Scientist: The target is a type II toxin-antitoxin system RelE/ParE family toxin from Dysgonomonas.

Target sequence: MKVVYHRNVAEYLNELVDILYDKEYFGFKEFAYDYVDWIFEQIELSIHRKVKKQAPRHFEKYSQGLSYVVYKRNSNTSWYVFFLKQEDTYLIFYIGNNHNCAQYF

Starting nanobody, numbered sequentially: QVKLQESGGGLVQPGESLTLSCAVSVRLLYLISMGWYRQAPGKQREMVASIDTVGTTTYLDSVKGRFTVSRDNTKNTVKLQMNSLKPEDTAIYYCNAEQLTSGKIYDYWGQGTQVTVSS

The two are predicted to dock like this:
């Protein structure tokens, strides 16, 4: 299994790290990276075992035919991962949390 | 802040091989491009090889077929395999990375590692 990330993912997660650091949730930026890294660990560990669902039309702006999975971090936070799968390769086009994504479901 | 640390430089004979490694302080998926530049004495810094988020590589014409750039996401490293080394490959080699955030691209550089190919 191979997981590849589109630059949209890099941009979004860098913005999230900056927000978490700027809001002083973490005293050092490395801790903000640790918080965000959990998402990548879950994807690489388990995306092949999750039941994929068709992404709502709103997300077609990133690519046509996207599937998605959801990772619940805690009672208030869920992460939505949008991807295409071809053979044994998962191409991740976008990652968002429930505040960015839930309204479109 | 993204920090880059090169290693693997040294003195070699013509025709020998050398592997450069660049350790990165964050997971590589936070970076949109990584690569290697080199600077010989009295010359401008030049791009040698780059690799993007999806594995697409670009090479300087004079190193194509001899050098290979690769990334290892589990070790947070980028490597440059240099085969069939020539005296003209003698330079300081720098690791470079580009970070995209909020529509802006930020460049990060290592301190460099010396590669010397004896004549």
């Amino acid at each position: 299994m191979k997981v590849v990330y589109h630059r949209n993912v890099a941009e979004y997660l860098n913005e999230l790290v900056d927000i978490l650091y700027d809001k002083e949730y973490f005293g050092f930026k490395e801790f903000a990276y640790d918080y965000v890294d959990w998402i990548f660990e879950q994807i690489e560990l388990s995306i092949h075992r999750k039941v994929k669902k068709q992404a709502p039309r709103h997300f077609e702006k990133y690519s046509q035919g996207l599937s998605y999975v959801v990772y619940k971090r805690n009672s208030n936070t869920s992460w939505y991962v949008f991807f295409l799968k071809q053979e044994d390769t998962y191409l991740i086009f976008y990652i968002g949390n429930n505040h960015n994504c839930a309204q479109y479901f | 802040q993204v920090k880059l640390q090169e290693s693997g430089g040294g003195l070699v004979q013509p025709g020998e091989s050398l592997t450069l490694s660049c350790a990165v302080s964050v997971r590589l998926l936070y970076l949109i491009s990584m690569g290697w530049y080199r600077q010989a004495p009295g010359k401008q810094r030049e791009m040698v090889a780059s690799i993007d988020t999806v594995g697409t590589t670009t090479y300087l014409d004079s190193v194509k077929g001899r050098f290979t750039v690769s990334r290892d996401n589990t070790k947070n490293t980028v490597k440059l395999q240099m085969n069939s080394l020539k005296p003209e490959d003698t330079a300081i080699y720098y690791c470079n990375a580009e970070q995209l955030t909020s529509g802006k691209i930020y460049d990060y550089w290592g301190q460099g590692t010396q590669v010397t190919v004896s004549s």

All structures here are modeled, and every statement about binding is a prediction from those models rather than a measurement.

What happens with Y30W, I32T and T101V in the binder?

Colleague: Binder Y30 lies against target L13, N14, Y33, V36 and F40 and hydrogen-bonds to D37. I32 touches target R7, and T101 hydrogen-bonds to target D18. The variant ranks far lower and cannot be placed reliably. Tryptophan may be too bulky, but any of the mutations could be responsible.

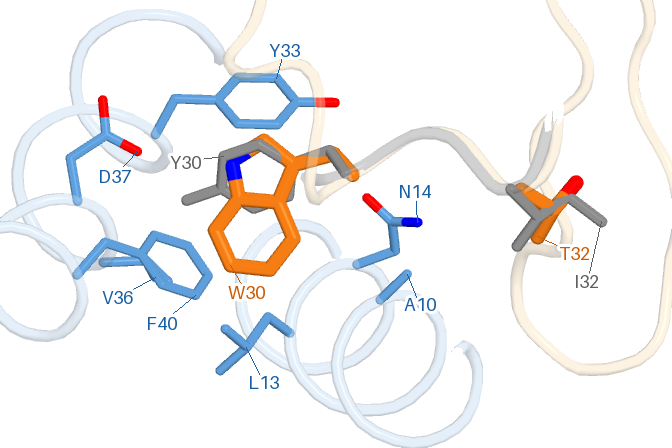
Y30W and I32T overlaid on the parent pose near target L13, Y33 and D37, with old side chains gray, new ones orange and target residues blue. Each close-up shows one of several predicted models, with close polar atoms joined by dashes; the description keeps to bonds found in a majority of the models.

Scientist: What about L29I with I105T?

Colleague: L29 rests on target Y5 and F40, while I105 only grazes target R7. This variant is predicted to bind better and becomes the parent sequence. I29 also reaches target L13, and T105 makes no lasting contact, so isoleucine's fit to this hydrophobic patch is the likelier cause.

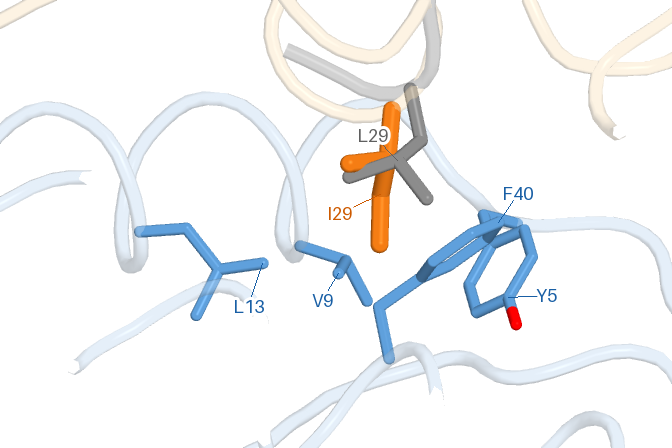
L29I beside target Y5, L13 and F40.

Scientist: And I29F, I32E and V54M?

Colleague: I29 occupies that patch, I32 meets target R7, and V54 meets target V4. The combination is computed to be strongly unfavorable. F29 keeps the same partners and E32 forms a salt bridge with R7, but M54 loses V4, and binder Y30 loses target L13. Phenylalanine may crowd its neighbor.

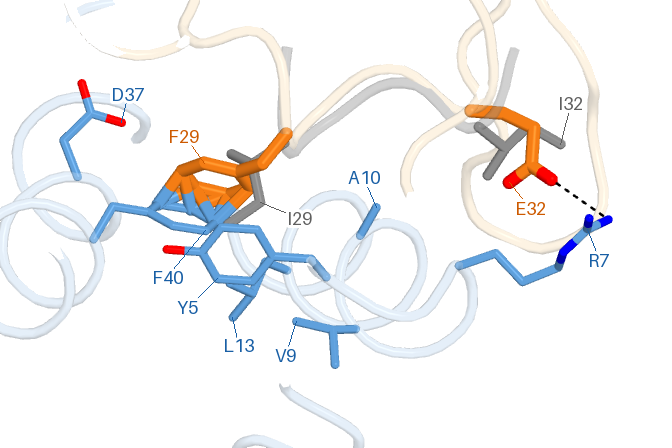
I29F and I32E with target Y5, R7, L13 and F40.

Scientist: How do R27K and G55Y fare?

Colleague: R27 touches target D37 and F40 and forms salt bridges with D37 and E41. G55 has no stable partner. The variant ranks higher and is the new parent sequence. K27 keeps the packing without the bridges, while Y55 reaches target V4, plausibly adding useful buried surface.

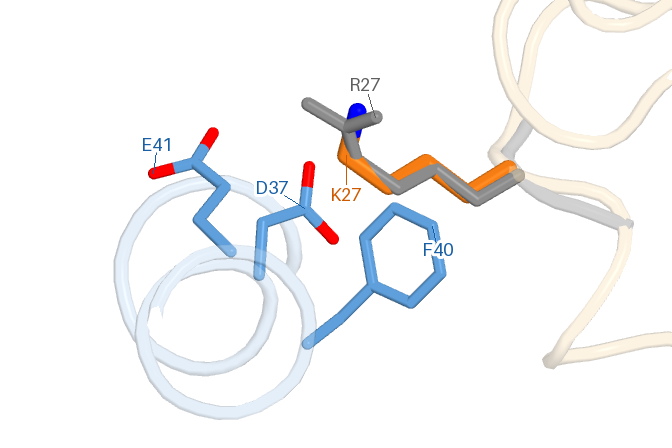
R27K near target D37, F40 and E41.

Scientist: What do I29V, T101V and G103N do?

Colleague: I29 contacts target Y5, L13 and F40. T101 touches target N14 and hydrogen-bonds to D18, and the G103 backbone bonds to target E11. These mutations are expected to reduce affinity sharply. N103 keeps its bond, but the shorter V29 misses L13 and V101 has no hydroxyl for D18. Either loss could matter.

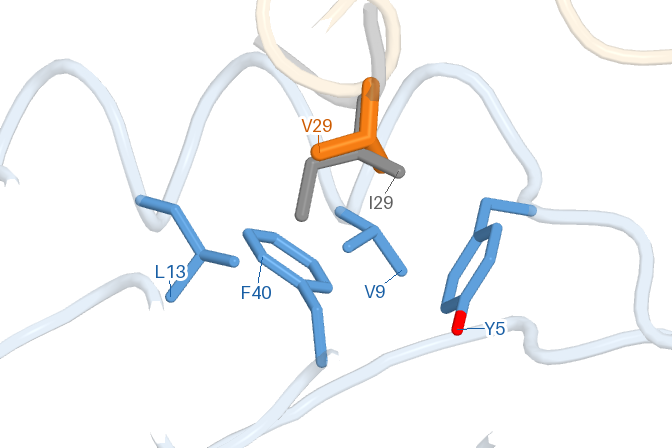
I29V beside target Y5, L13 and F40.

Scientist: And K27R with L100H?

Colleague: K27 lies against target D37 and F40. L100 touches target E11 and bonds through its backbone to N14. Predicted binding is about unchanged, so the parent sequence stays. R27 regains both salt bridges and H100 keeps leucine's contacts, but binder G103 loses its bond to E11, perhaps offsetting any gain.

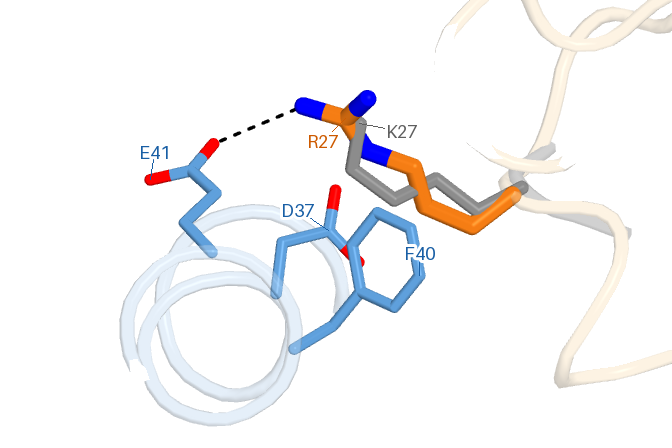
K27R near target D37, F40 and E41.

Scientist: Suppose K27R comes with Y30F and S102R?

Colleague: K27 touches target D37 and F40, Y30 hydrogen-bonds to D37, and the S102 backbone bonds to target E15. The variant ranks lower. R27 forms salt bridges with target D37 and E41, and R102 with target D18 and D22. However, F30 lacks the hydroxyl that bonds to D37, which may outweigh them.

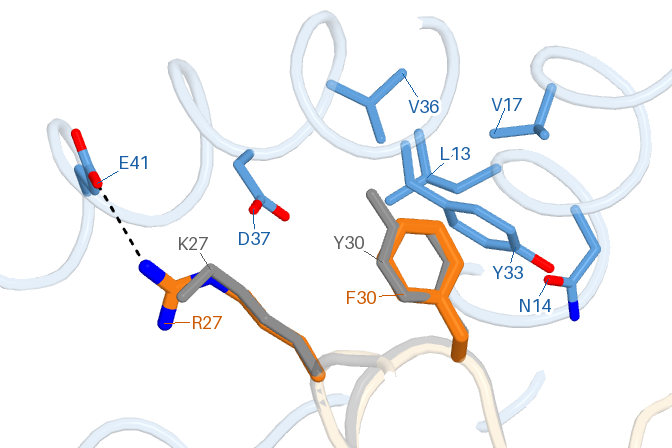
Y30F and K27R with target L13, Y33, D37 and E41.

Scientist: What about Y30F with T53N?

Colleague: Y30 bonds to target D37, and T53 to the target backbone at Y5 and R7. The pair is predicted to bind much worse. The D37 and Y5 bonds disappear, and binder V54 leaves target V4, suggesting that two loops lose grip together.

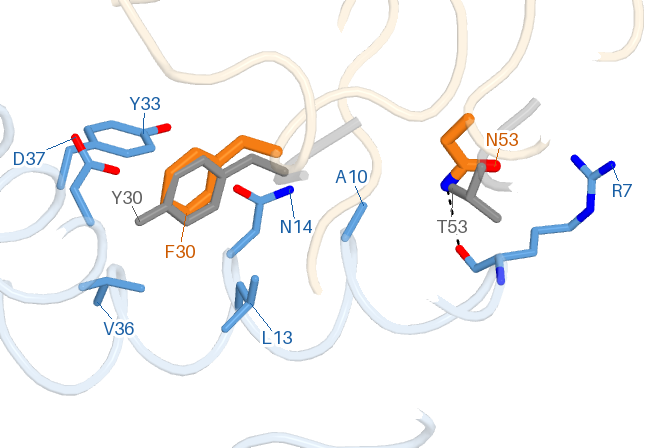
Y30F and T53N with target R7, N14, Y33 and D37.

Scientist: And Y30F with V26L?

Colleague: V26 and Y30 both touch target Y33, with Y30 also bonding to D37. This variant ranks far lower. Its modeled placement is too uncertain for contacts to explain why.

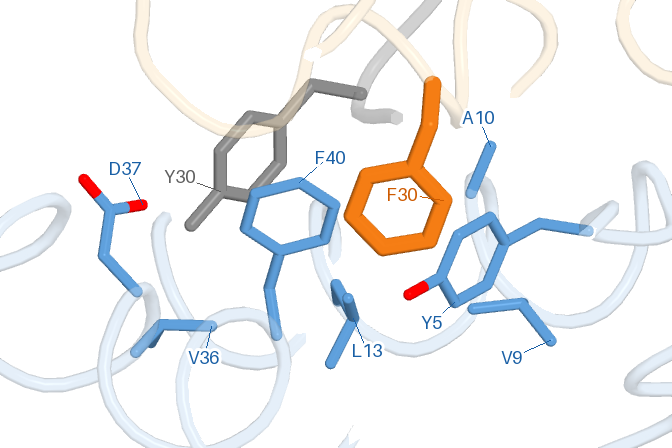
Y30F overlaid on the parent pose near target L13, V36, D37 and F40.

Scientist: How about Y30F with L100I?

Colleague: Y30 bonds to target D37, and L100 contacts target E11 and N14. The change is computed to be unfavorable. I100 preserves both contacts, whereas F30 loses D37, which points to the missing hydroxyl without isolating it.

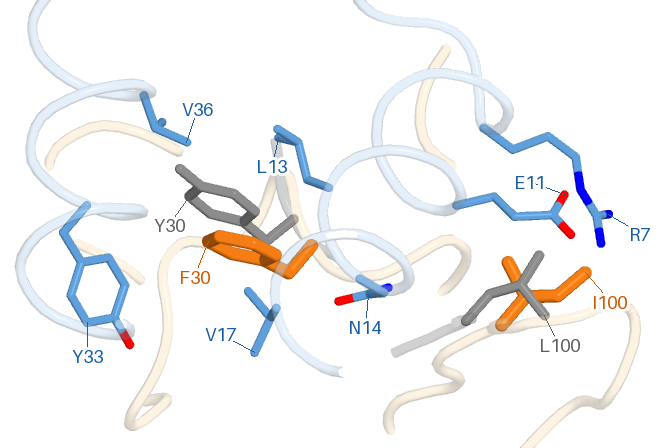
Y30F and L100I with target E11, L13, N14 and Y33.

Scientist: What follows from I29L and Y55E?

Colleague: I29 sits against target Y5, L13 and F40, and Y55 against target V4. The variant is predicted to bind worse. L29 loses L13, E55 trades V4 for a salt bridge with target K2, and binder T53 loses target R7. The charge pair apparently cannot repay those losses.

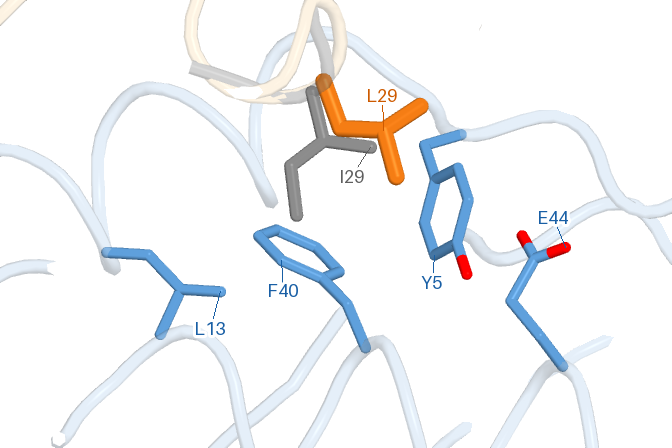
I29L beside target Y5, L13, F40 and E44.

Scientist: And I29L with V54L and S102D?

Colleague: I29 reaches target L13, V54 touches target V4, and the S102 backbone bonds to target E15. This set is expected to reduce affinity. L29 again misses L13, L54 only brushes the target, and D102 keeps its bond but puts a negative charge near E15. Looser packing and repulsion may both contribute.

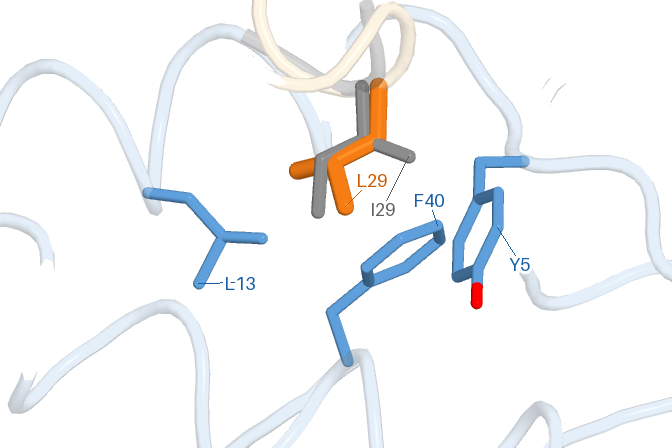
I29L with target Y5, L13 and F40.

Scientist: What about V26L, K27N and Y30A?

Colleague: V26 touches target Y33, K27 touches target D37 and F40, and Y30 spans target L13, N14, Y33, V36 and D37. The variant ranks much lower, with no dependable pose. Alanine removes both ring and hydroxyl, a plausible cost, though the other mutations may share the blame.

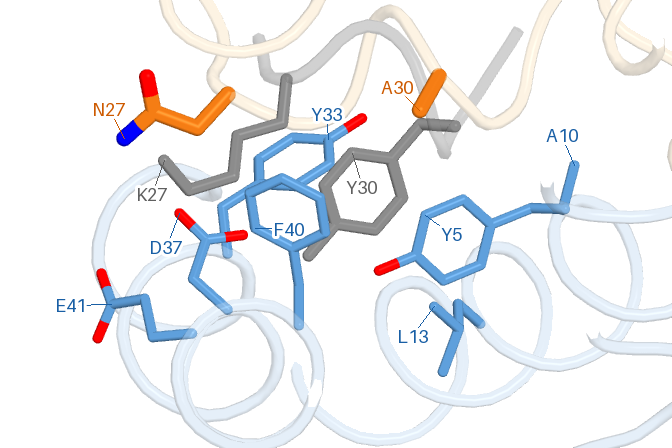
Y30A and K27N overlaid on the parent pose near target L13, Y33, D37 and F40.

Scientist: How does I29L do alongside L100F?

Colleague: I29 fills the target's hydrophobic patch, and L100 meets target E11 and N14. The pair is computed to be unfavorable. F100 keeps those contacts and binder K27 gains a salt bridge with target E41. However, L29 loses target L13 and binder G103 loses its E11 bond, which probably counts for more.

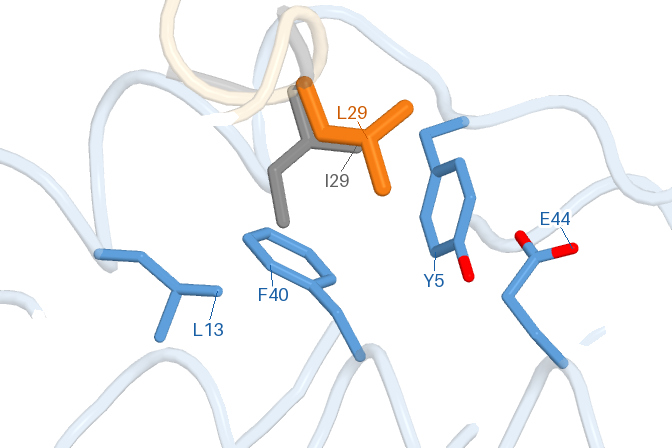
I29L among target Y5, L13, F40 and E44.

Scientist: And I29F with T53I?

Colleague: I29 touches target Y5, L13 and F40, while T53 bonds to the target backbone at Y5 and R7. Predicted binding is far worse, and no reliable pose emerges. Isoleucine cannot replace threonine's hydroxyl, and phenylalanine may fit poorly, but both explanations are inferences.

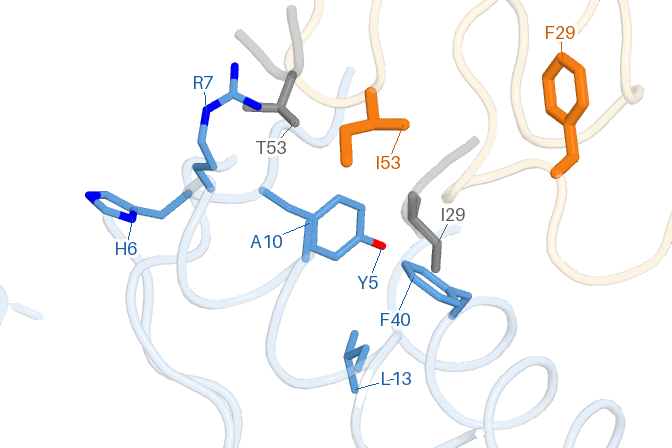
T53I and I29F with target Y5, R7, L13 and F40.

Scientist: What do V26F and Y30L do?

Colleague: V26 leans on target Y33, and Y30 extends to target V36 and D37. The mutations are expected to reduce affinity greatly. F26 still touches Y33, but L30 loses V36 and D37, suggesting that leucine lacks the reach and polarity this site favors.

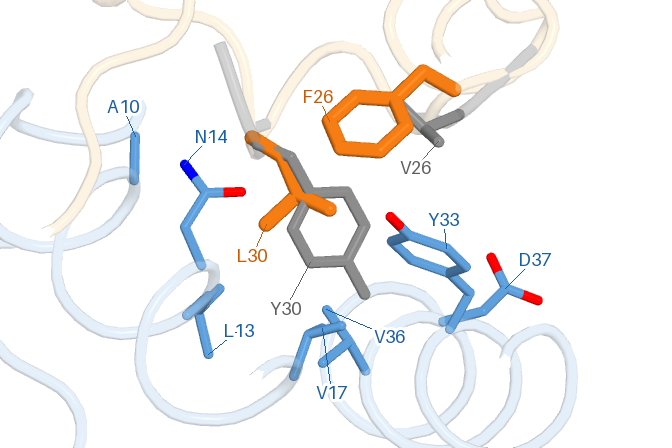
Y30L and V26F with target L13, Y33, V36 and D37.

Scientist: What about K27R, Y30H and K104G?

Colleague: K27 touches target D37 and F40. Y30 bonds to D37 and, through its backbone, to target N14, while K104 has no persistent contact. The variant is predicted to bind better and becomes the parent sequence.

H30 packs less widely, on target L13 and Y33, but keeps both bonds and adds a side-chain bond to N14. R27 packs as lysine does, without salt bridges, and G104 stays unengaged. Binder S102 takes over target D18 from T101, while backbone bonds to target E11 and E15 disappear. Histidine's two ring nitrogens may suit the polar partners, although the loop's rearranged contacts could also help.

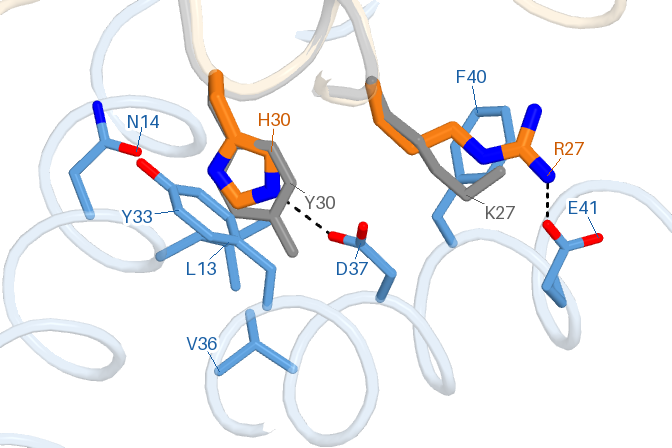
Y30H and K27R with target N14, Y33, D37 and F40.

Scientist: And H30W with Y55E?

Colleague: H30 bonds to target N14 and D37, and Y55 now rests on target K2 and V4. The variant ranks far lower and has no trustworthy pose. Tryptophan probably cannot reproduce histidine's bonding, and glutamate gives up an aromatic surface.

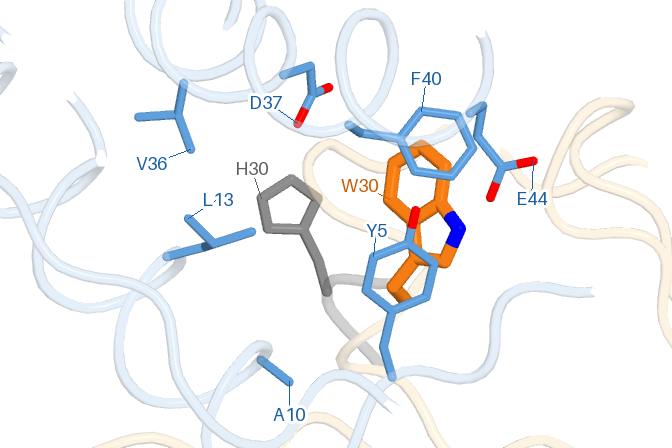
H30W overlaid on the parent pose near target L13, V36, D37 and F40.

Scientist: How about I29L with L100P?

Colleague: I29 contacts target Y5, L13 and F40. L100 touches target E11, with a backbone bond to N14. The pair is computed to be highly unfavorable, and its placement is uncertain. Proline restricts the backbone and lacks an amide hydrogen, so it may disrupt the loop on top of any cost from leucine.

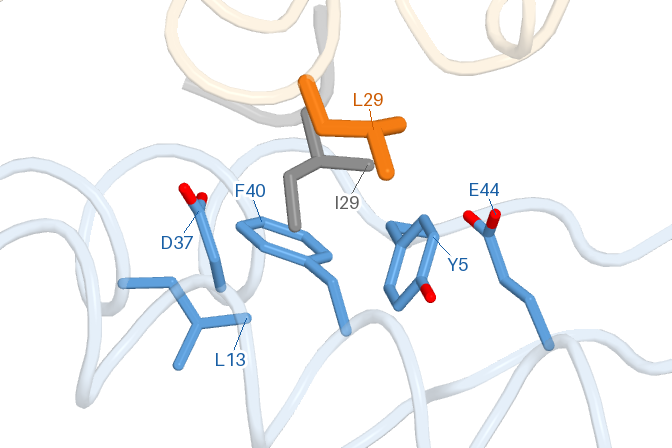
I29L near target Y5, L13, D37 and F40.

Scientist: Which design ranks highest overall?

Colleague: The one carrying L29I, Y30H, G55Y, K104G and I105T, with position 27 back at arginine. It is predicted to bind far better than the start, and its modeled interface is moderately confident.

Final sequence: QVKLQESGGGLVQPGESLTLSCAVSVRLIHLISMGWYRQAPGKQREMVASIDTVYTTTYLDSVKGRFTVSRDNTKNTVKLQMNSLKPEDTAIYYCNAEQLTSGGTYDYWGQGTQVTVSS

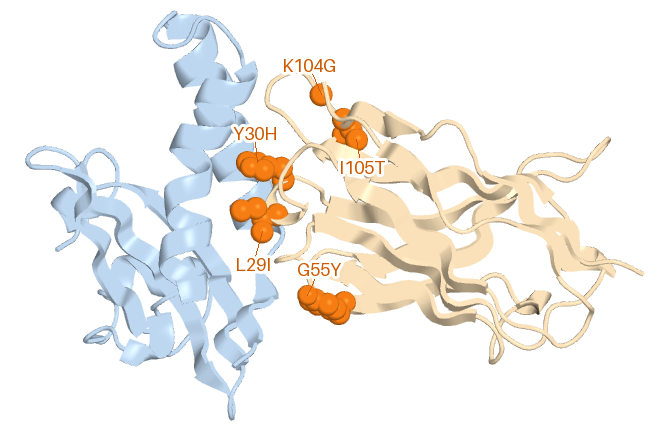
The final complex, with the target pale blue, the binder pale orange and side chains that differ from the start as orange spheres.

Scientist: So what does this target want from a binder?

Colleague: In CDR1, the predictions favor isoleucine at 29 against target Y5, L13 and F40, and a ring at 30 that can hydrogen-bond to target D37, either tyrosine or histidine, whose side chain also bonds to N14. Position 27 accepts arginine or lysine. In CDR2, they favor threonine at 53 for bonding to the target backbone, with valine at 54 and tyrosine at 55 covering target V4. In CDR3, Q99 and the L100 backbone hold target N14, and a nearby hydroxyl meets target D18.

They disfavor leucine, valine or phenylalanine at 29, nonpolar residues or tryptophan at 30, larger residues at 26 and 54, glutamate at 55 and proline at 100, although all of these appear only alongside other mutations. Extra salt bridges do not rescue predicted affinity here when packing or hydrogen bonds are lost.